# Side-chain substitutions in a minibinder against a Rhizobium DUF2249 protein

The site addressed on this DUF2249 domain-containing protein from Rhizobium is chemically mixed. Prolines and tyrosines offer rings for nonpolar contact, but they lie among arginines, a glutamate and other polar groups. A binder has to cover the rings without burying charges or hydrogen-bonding groups that it cannot satisfy.

Target sequence: MSEAQTQASEVSHVDVRTLHPGERHPKIFGTLHTLTPGGVLHITSGYEPRPLQYQLETALPGKFSWEYLEQRPEIWRVEITRLRRR

Starting design, a 92-residue minibinder: MDERFKRFLDKLQEILGEKFGIYLEVVEVNGKYVPFVHRRNKMVHKEVNSEEDIIDAIIELLEIIDKILGDNEAEKAIKEVKREYEEYLKSQ

Predicted starting complex, target first:
Amino acid sequence: MSEAQTQASEVSHVDVRTLHPGERHPKIFGTLHTLTPGGVLHITSGYEPRPLQYQLETALPGKFSWEYLEQRPEIWRVEITRLRRR
Amino acid sequence: MDERFKRFLDKLQEILGEKFGIYLEVVEVNGKYVPFVHRRNKMVHKEVNSEEDIIDAIIELLEIIDKILGDNEAEKAIKEVKREYEEYLKSQ
Repeated sequence: MSEAQTQASEVSHVDVRTLHPGERHPKIFGTLHTLTPGGVLHITSGYEPRPLQYQLETALPGKFSWEYLEQRPEIWRVEITRLRRR
Repeated sequence: MDERFKRFLDKLQEILGEKFGIYLEVVEVNGKYVPFVHRRNKMVHKEVNSEEDIIDAIIELLEIIDKILGDNEAEKAIKEVKREYEEYLKSQ
């Protein structure tokens, strides 16, 4: 491990419920691109964001972690953390 | 994905959401396309290899989610998808 794990508290937020469908992907991935290692994105959605999870796990394996913060029928919240290179 | 087709999919997402409470999202992953159809607490998806297969996949997924939920909403949604796609094809 050549770099310190010092990037705490950087939390970006995207509420996809407020976005037009065509704006969601550019906003989410644009934000993910800005994260430093240890950086965090919180997603809020009106339904389980499985399409995004599928993309991250399939196209970018090992780059991000995925943790549910809220799993209710009308509101889903996810914490996505940019992982350090292993 | 072709930009005109992407705008068509965006229109379809709005129609399905507004008229039927059905959420459609299509993601592109590793050169393939993956439509997701979500209604109530059920979500189904299917991976297809080409852009031309996306609409047929959406129709299949609508049929599947109708069987899961046991109501008739997908039948009306399927007719709407077919009508909109026929109109899209004529305008090319």

All structures and binding outcomes here are computational estimates, and none has been measured. Each variant carries one substitution in the binder and is compared with the parent, meaning the best design up to that point.

## The binder's sheet and adjoining loop

In the starting model, the binder's strands lie across the target's Y47 and the helical residues R50, P51, Y54, Q55, T58 and A59.

The predicted effect of E25→F, in the first strand, is a looser hold on the target. The parent's glutamate rests against target P51. Phenylalanine might seem a natural partner for a proline ring, but the variant cannot be placed reliably on the target, so its contacts are unknown. Added bulk or lost charge could be responsible.

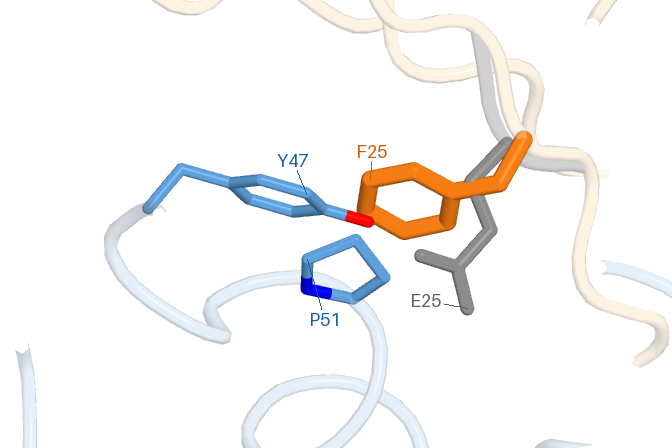
E25→F near target Y47 and P51, with the variant laid onto the parent's pose, the old side chain in gray, the new one in orange and target residues in blue. The close-ups each come from a single predicted structure, whose polar contacts are dashed; the discussion ignores those that don't recur across predictions.

For E47→M, in a binder loop, computed affinity is similar to the parent's. The glutamate hydrogen-bonds to target Y54, whereas methionine makes nonpolar contact with it. Either one interaction compensates for the other or neither contributes much, and the parent is retained.

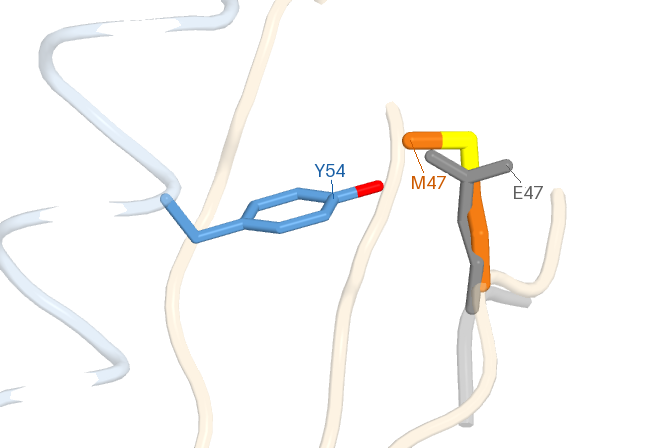
E47→M beside target Y54.

With H38→Q, in the second strand, the binder is predicted to bind more tightly. Histidine lies against target Y47, while glutamine only grazes Y47 and E48. The gain therefore comes without closer packing, and the contacts do not explain it, although a flexible amide may be easier to accommodate here than a ring. This variant becomes the parent.

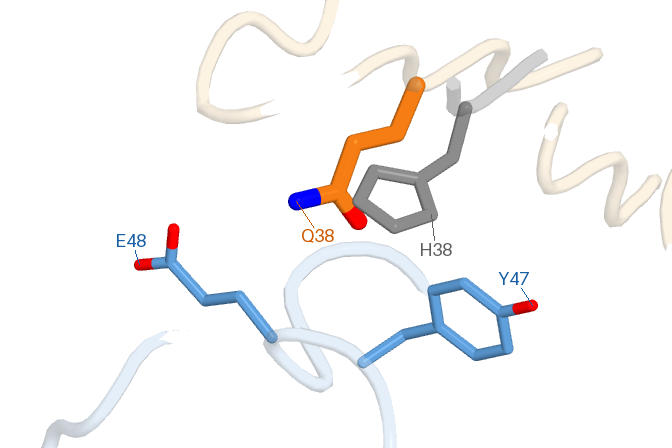
H38→Q with target Y47 and E48.

Against this parent, F36→Y ranks far lower for predicted binding. The phenylalanine, also in the second strand, nestles among target R50, P51 and Y54. Tyrosine adds only a hydroxyl, yet no dependable model of the complex emerges. A plausible inference is that this spot has neither room nor a hydrogen-bonding partner for the extra oxygen.

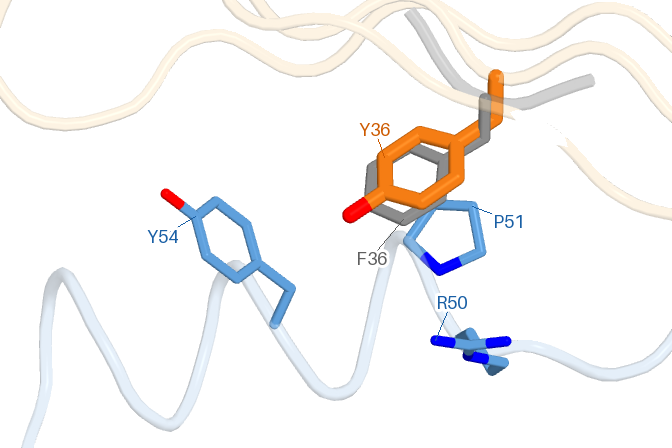
F36→Y among target R50, P51 and Y54.

The E28→H variant is modelled as neither a stronger nor a weaker binder. Both residues at this first-strand position make only glancing contact with target Q55. In the starting design that contact ran through the binder's backbone, which would leave little role for the side chain. E28 is kept.

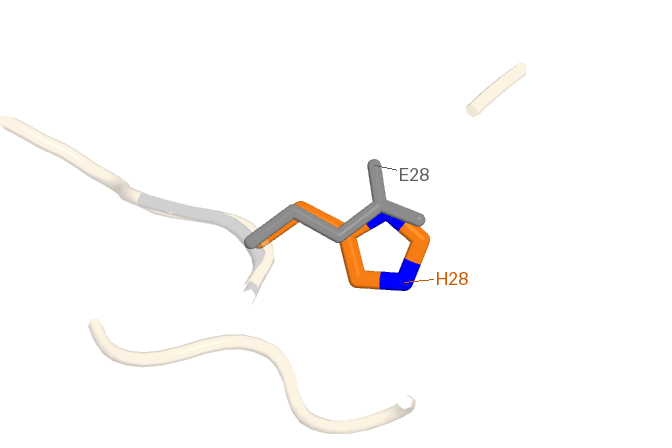
E28→H, with no target residue close enough to be drawn.

## The binder's helices

In the first helix, D10→Y is predicted to benefit binding. Aspartate touches target P21, and tyrosine extends the contact to G22. Proline presents a nonpolar ring and glycine leaves the backbone exposed, so the pair probably suits a flat aromatic group better than a short carboxylate. Y10 is carried forward.

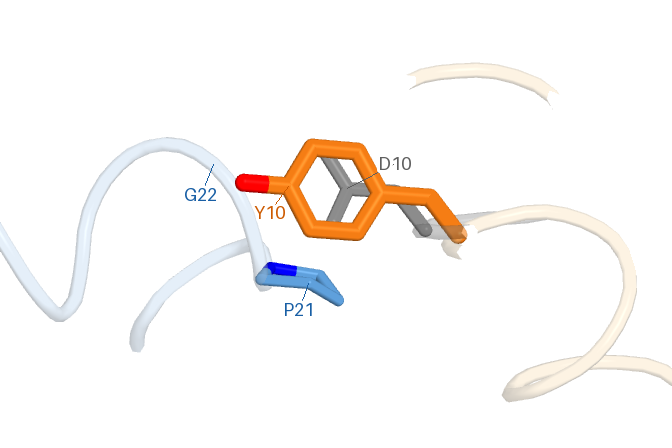
D10→Y beside target P21 and G22.

One helical turn along, the computed effect of Q13→E is a tighter hold. Glutamine lies against target P21. Glutamate, nearly identical in shape, preserves that contact and adds a salt bridge to target R24, the likely source of the gain. The parent now carries D10→Y/Q13→E/H38→Q.

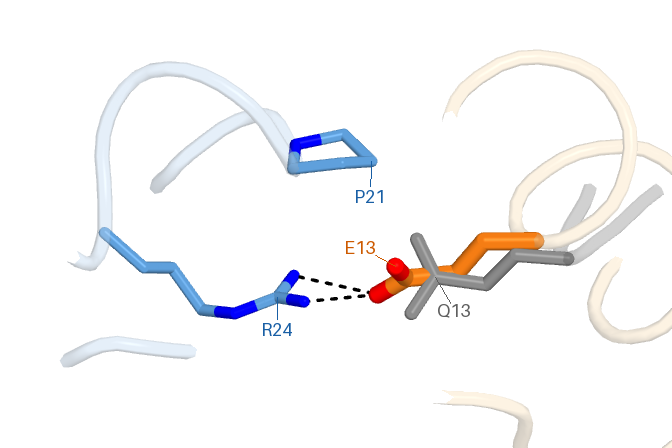
Q13→E with target P21 and R24.

For D66→E, in the second helix, predicted affinity is about level with the parent's. Neither residue has a persistent contact with the target. Lengthening the side chain while keeping its charge offers the interface nothing evident, and the substitution is not retained.

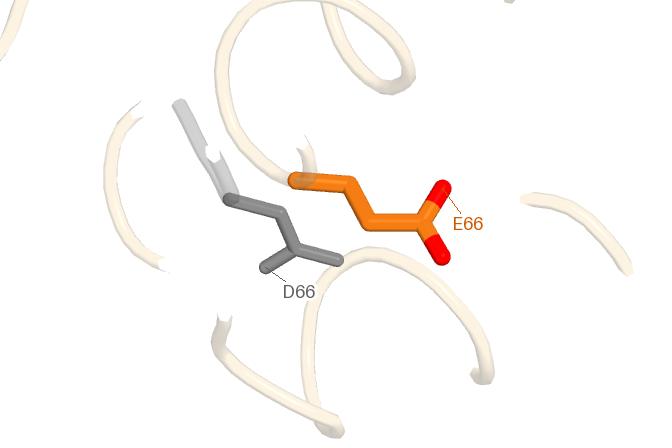
D66→E, with no target residue near enough to show.

## Around the target's tyrosines

With Y23→R, in the first strand, the modelled binder holds the target less tightly. Arginine stays in contact with target Y47, as tyrosine did, and the backbone of binder E28 regains its hydrogen bond to target Q55. These contacts do not account for the decline. A long, positively charged side chain may be poorly suited to a surface that includes target R24.

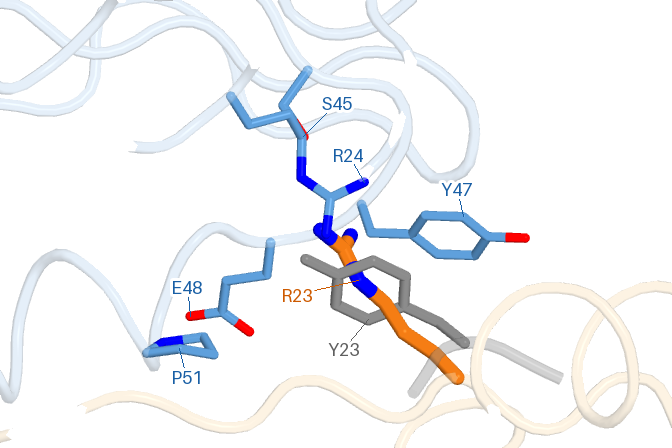
Y23→R with target R24, S45, Y47, E48 and P51.

Compared with the parent, E47→A ranks about equally for predicted binding. Alanine gives up the hydrogen bond to target Y54 and makes no lasting contact in its place. Together with the methionine result, this suggests that the bond adds little, perhaps because water satisfies the same groups about as well. The glutamate stays.

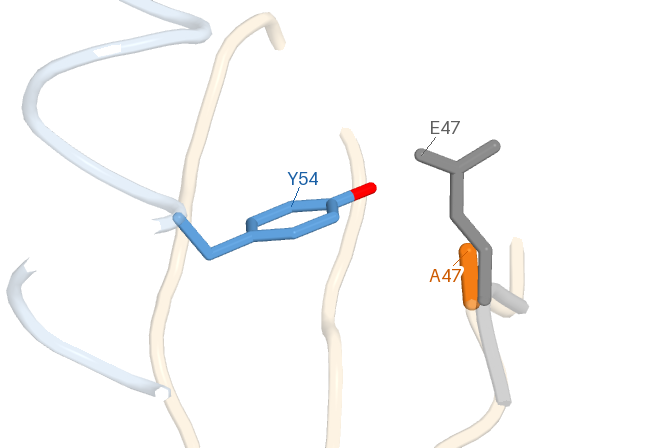
E47→A near target Y54.

The V34→H variant is expected to be a weaker binder than its parent. Both side chains meet target Y54 from the second strand, but with histidine, binder M43 loses contact with target P51 and binder E47 loses its hydrogen bond to Y54. That bond alone seems dispensable, so the likelier explanation is that a larger, polar ring disturbs the packing that valine allows.

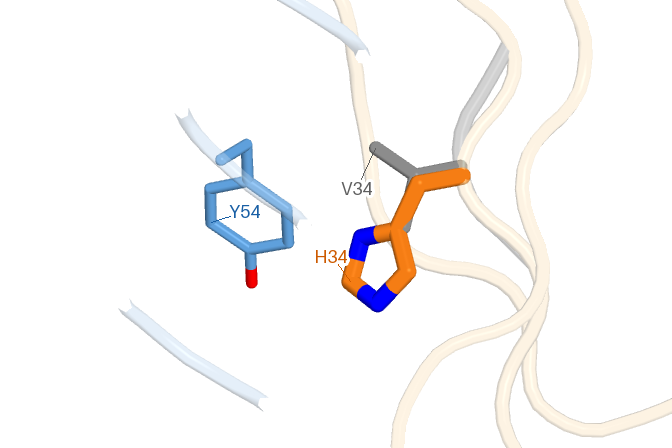
V34→H beside target Y54.

Y23→W is predicted to be detrimental to binding. Tryptophan keeps the tyrosine's contact with target Y47 and also reaches R24. Touching more of the target is not necessarily an advantage: the larger ring may crowd this arginine, which is the salt-bridge partner of binder E13. The parent is unchanged.

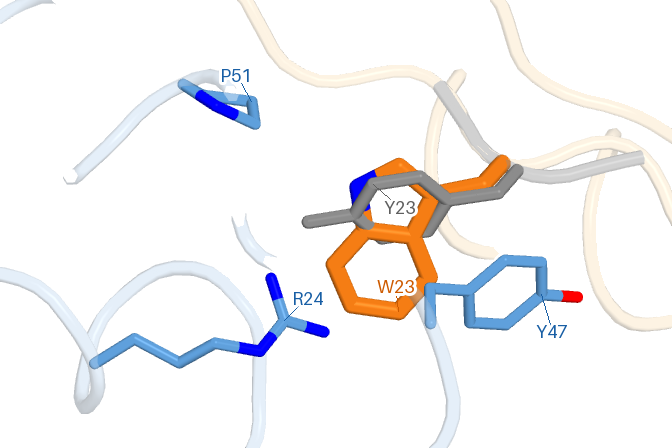
Y23→W with target R24, Y47 and P51.

## From target P21 to Y47

The predicted effect of Y10→L, in the first helix, is a much looser hold. Leucine touches the same target residues as tyrosine, P21 and G22, so the identity of the partners does not explain the size of the loss. Nonpolar character alone seems insufficient. Tyrosine's flat face, reach or hydroxyl may be what matters, and Y10 is retained.

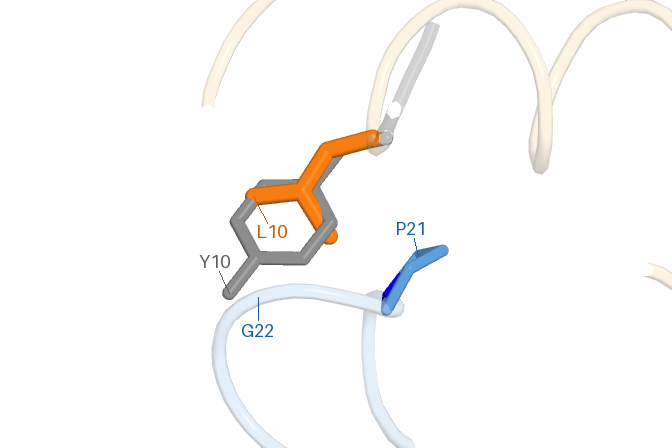
Y10→L beside target P21 and G22.

For Y23→H, computed affinity is higher than the parent's. Histidine maintains the contact with target Y47. Elsewhere, binder N30 recovers a hydrogen bond to the backbone of target T58, while binder M43 loses contact with P51, hinting at a small shift of the sheet. Since arginine and tryptophan both fare worse than tyrosine, a compact ring may fit this position best, though the distant changes could also contribute. H23 joins the parent.

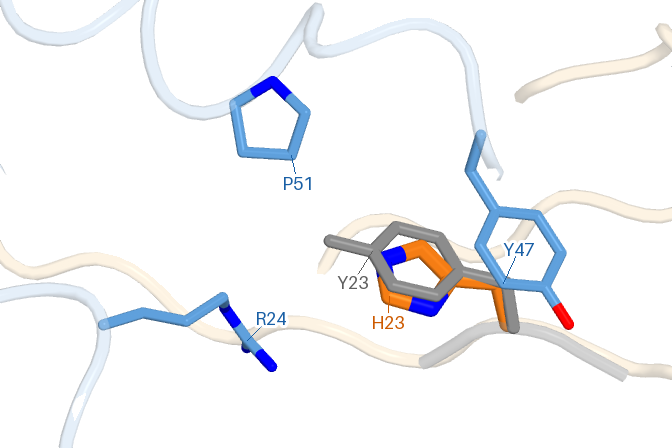
Y23→H with target R24, Y47 and P51.

## The strands and the third helix

With V44→L, in the third strand, the binder is predicted to bind about as tightly as before. Neither valine nor leucine engages the target consistently. Successive side chains in a strand point to opposite faces, so position 44 probably faces away while binder M43 faces the target. Valine is kept.

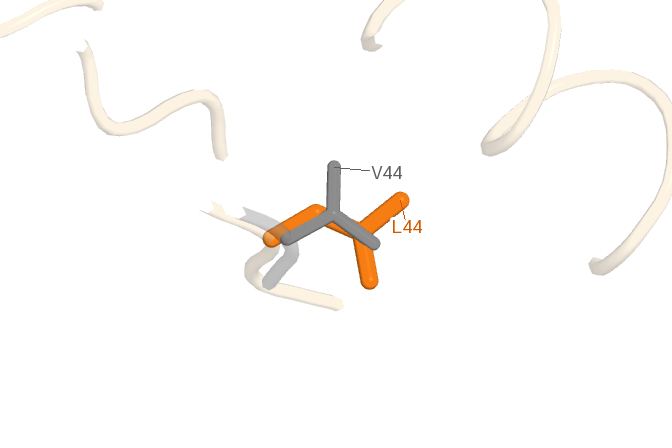
V44→L, with no target residue close enough to be drawn.

Relative to the parent, E25→D ranks far lower for predicted binding. In this parent, E25 both rests against target P51 and forms a salt bridge with target R24. Aspartate retains the charge and the proline contact but loses the salt bridge, presumably because it is one methylene too short. Phenylalanine could not form such a bridge either, so both results are consistent with a need for a carboxylate at glutamate's reach.

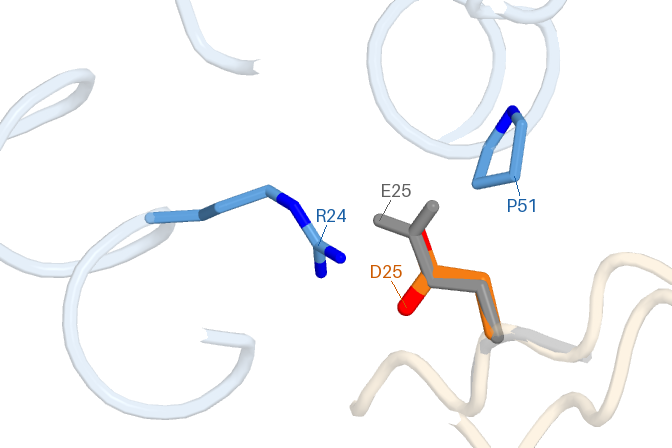
E25→D with target R24 and P51.

The E84→Q variant is computed to be neither stronger nor weaker as a binder. This third-helix position has no sustained contact with the target in either form. Removing a negative charge here has no apparent consequence, and the substitution is not adopted.

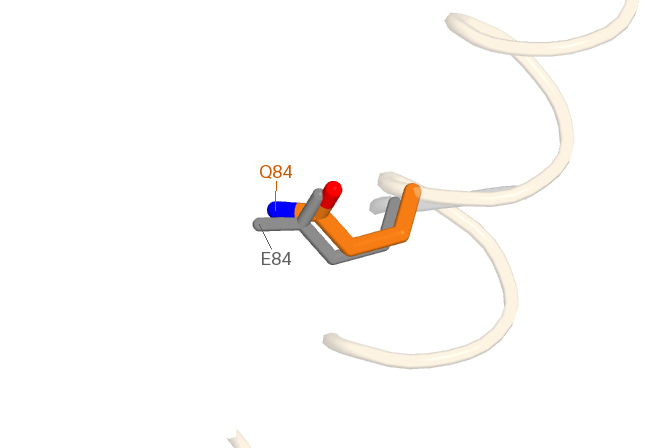
E84→Q, with no target residue near enough to show.

## The interface as a whole

The best design carries D10→Y/Q13→E/Y23→H/H38→Q. It ranks far above the starting design for predicted binding, and its interface is modelled with confidence.

Final sequence: MDERFKRFLYKLEEILGEKFGIHLEVVEVNGKYVPFVQRRNKMVHKEVNSEEDIIDAIIELLEIIDKILGDNEAEKAIKEVKREYEEYLKSQ

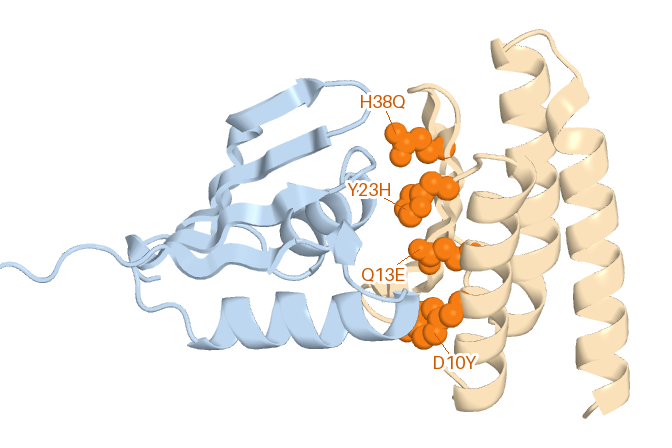
The final complex, with the target in pale blue, the binder in pale orange and side chains that differ from the start as orange spheres.

Around target P21, G22 and R24, the predictions favor tyrosine at binder position 10 and glutamates at 13 and 25, both able to pair with the arginine. Beside target Y47, they favor modestly sized polar residues, histidine at 23 and glutamine at 38. Against target R50, P51 and Y54, they favor keeping the nonpolar F36, with the small V34 alongside on Y54.

Binder E14, V27, V29, N30, M43 and H45 also contact the target in the final model, with V29 spanning Y54, Q55, T58 and A59, but their preferences are untested. Positions 28, 44, 47, 66 and 84 tolerate the substitutions tried, without predicted gain.

The predictions argue against a hydroxyl on F36, a shorter acid or a phenyl ring at 25, leucine in place of Y10, arginine or tryptophan at 23, and histidine at 34. Overall, they favor side chains closely matched in shape and reach to each patch, since even a chemically conservative substitution can carry a large predicted cost.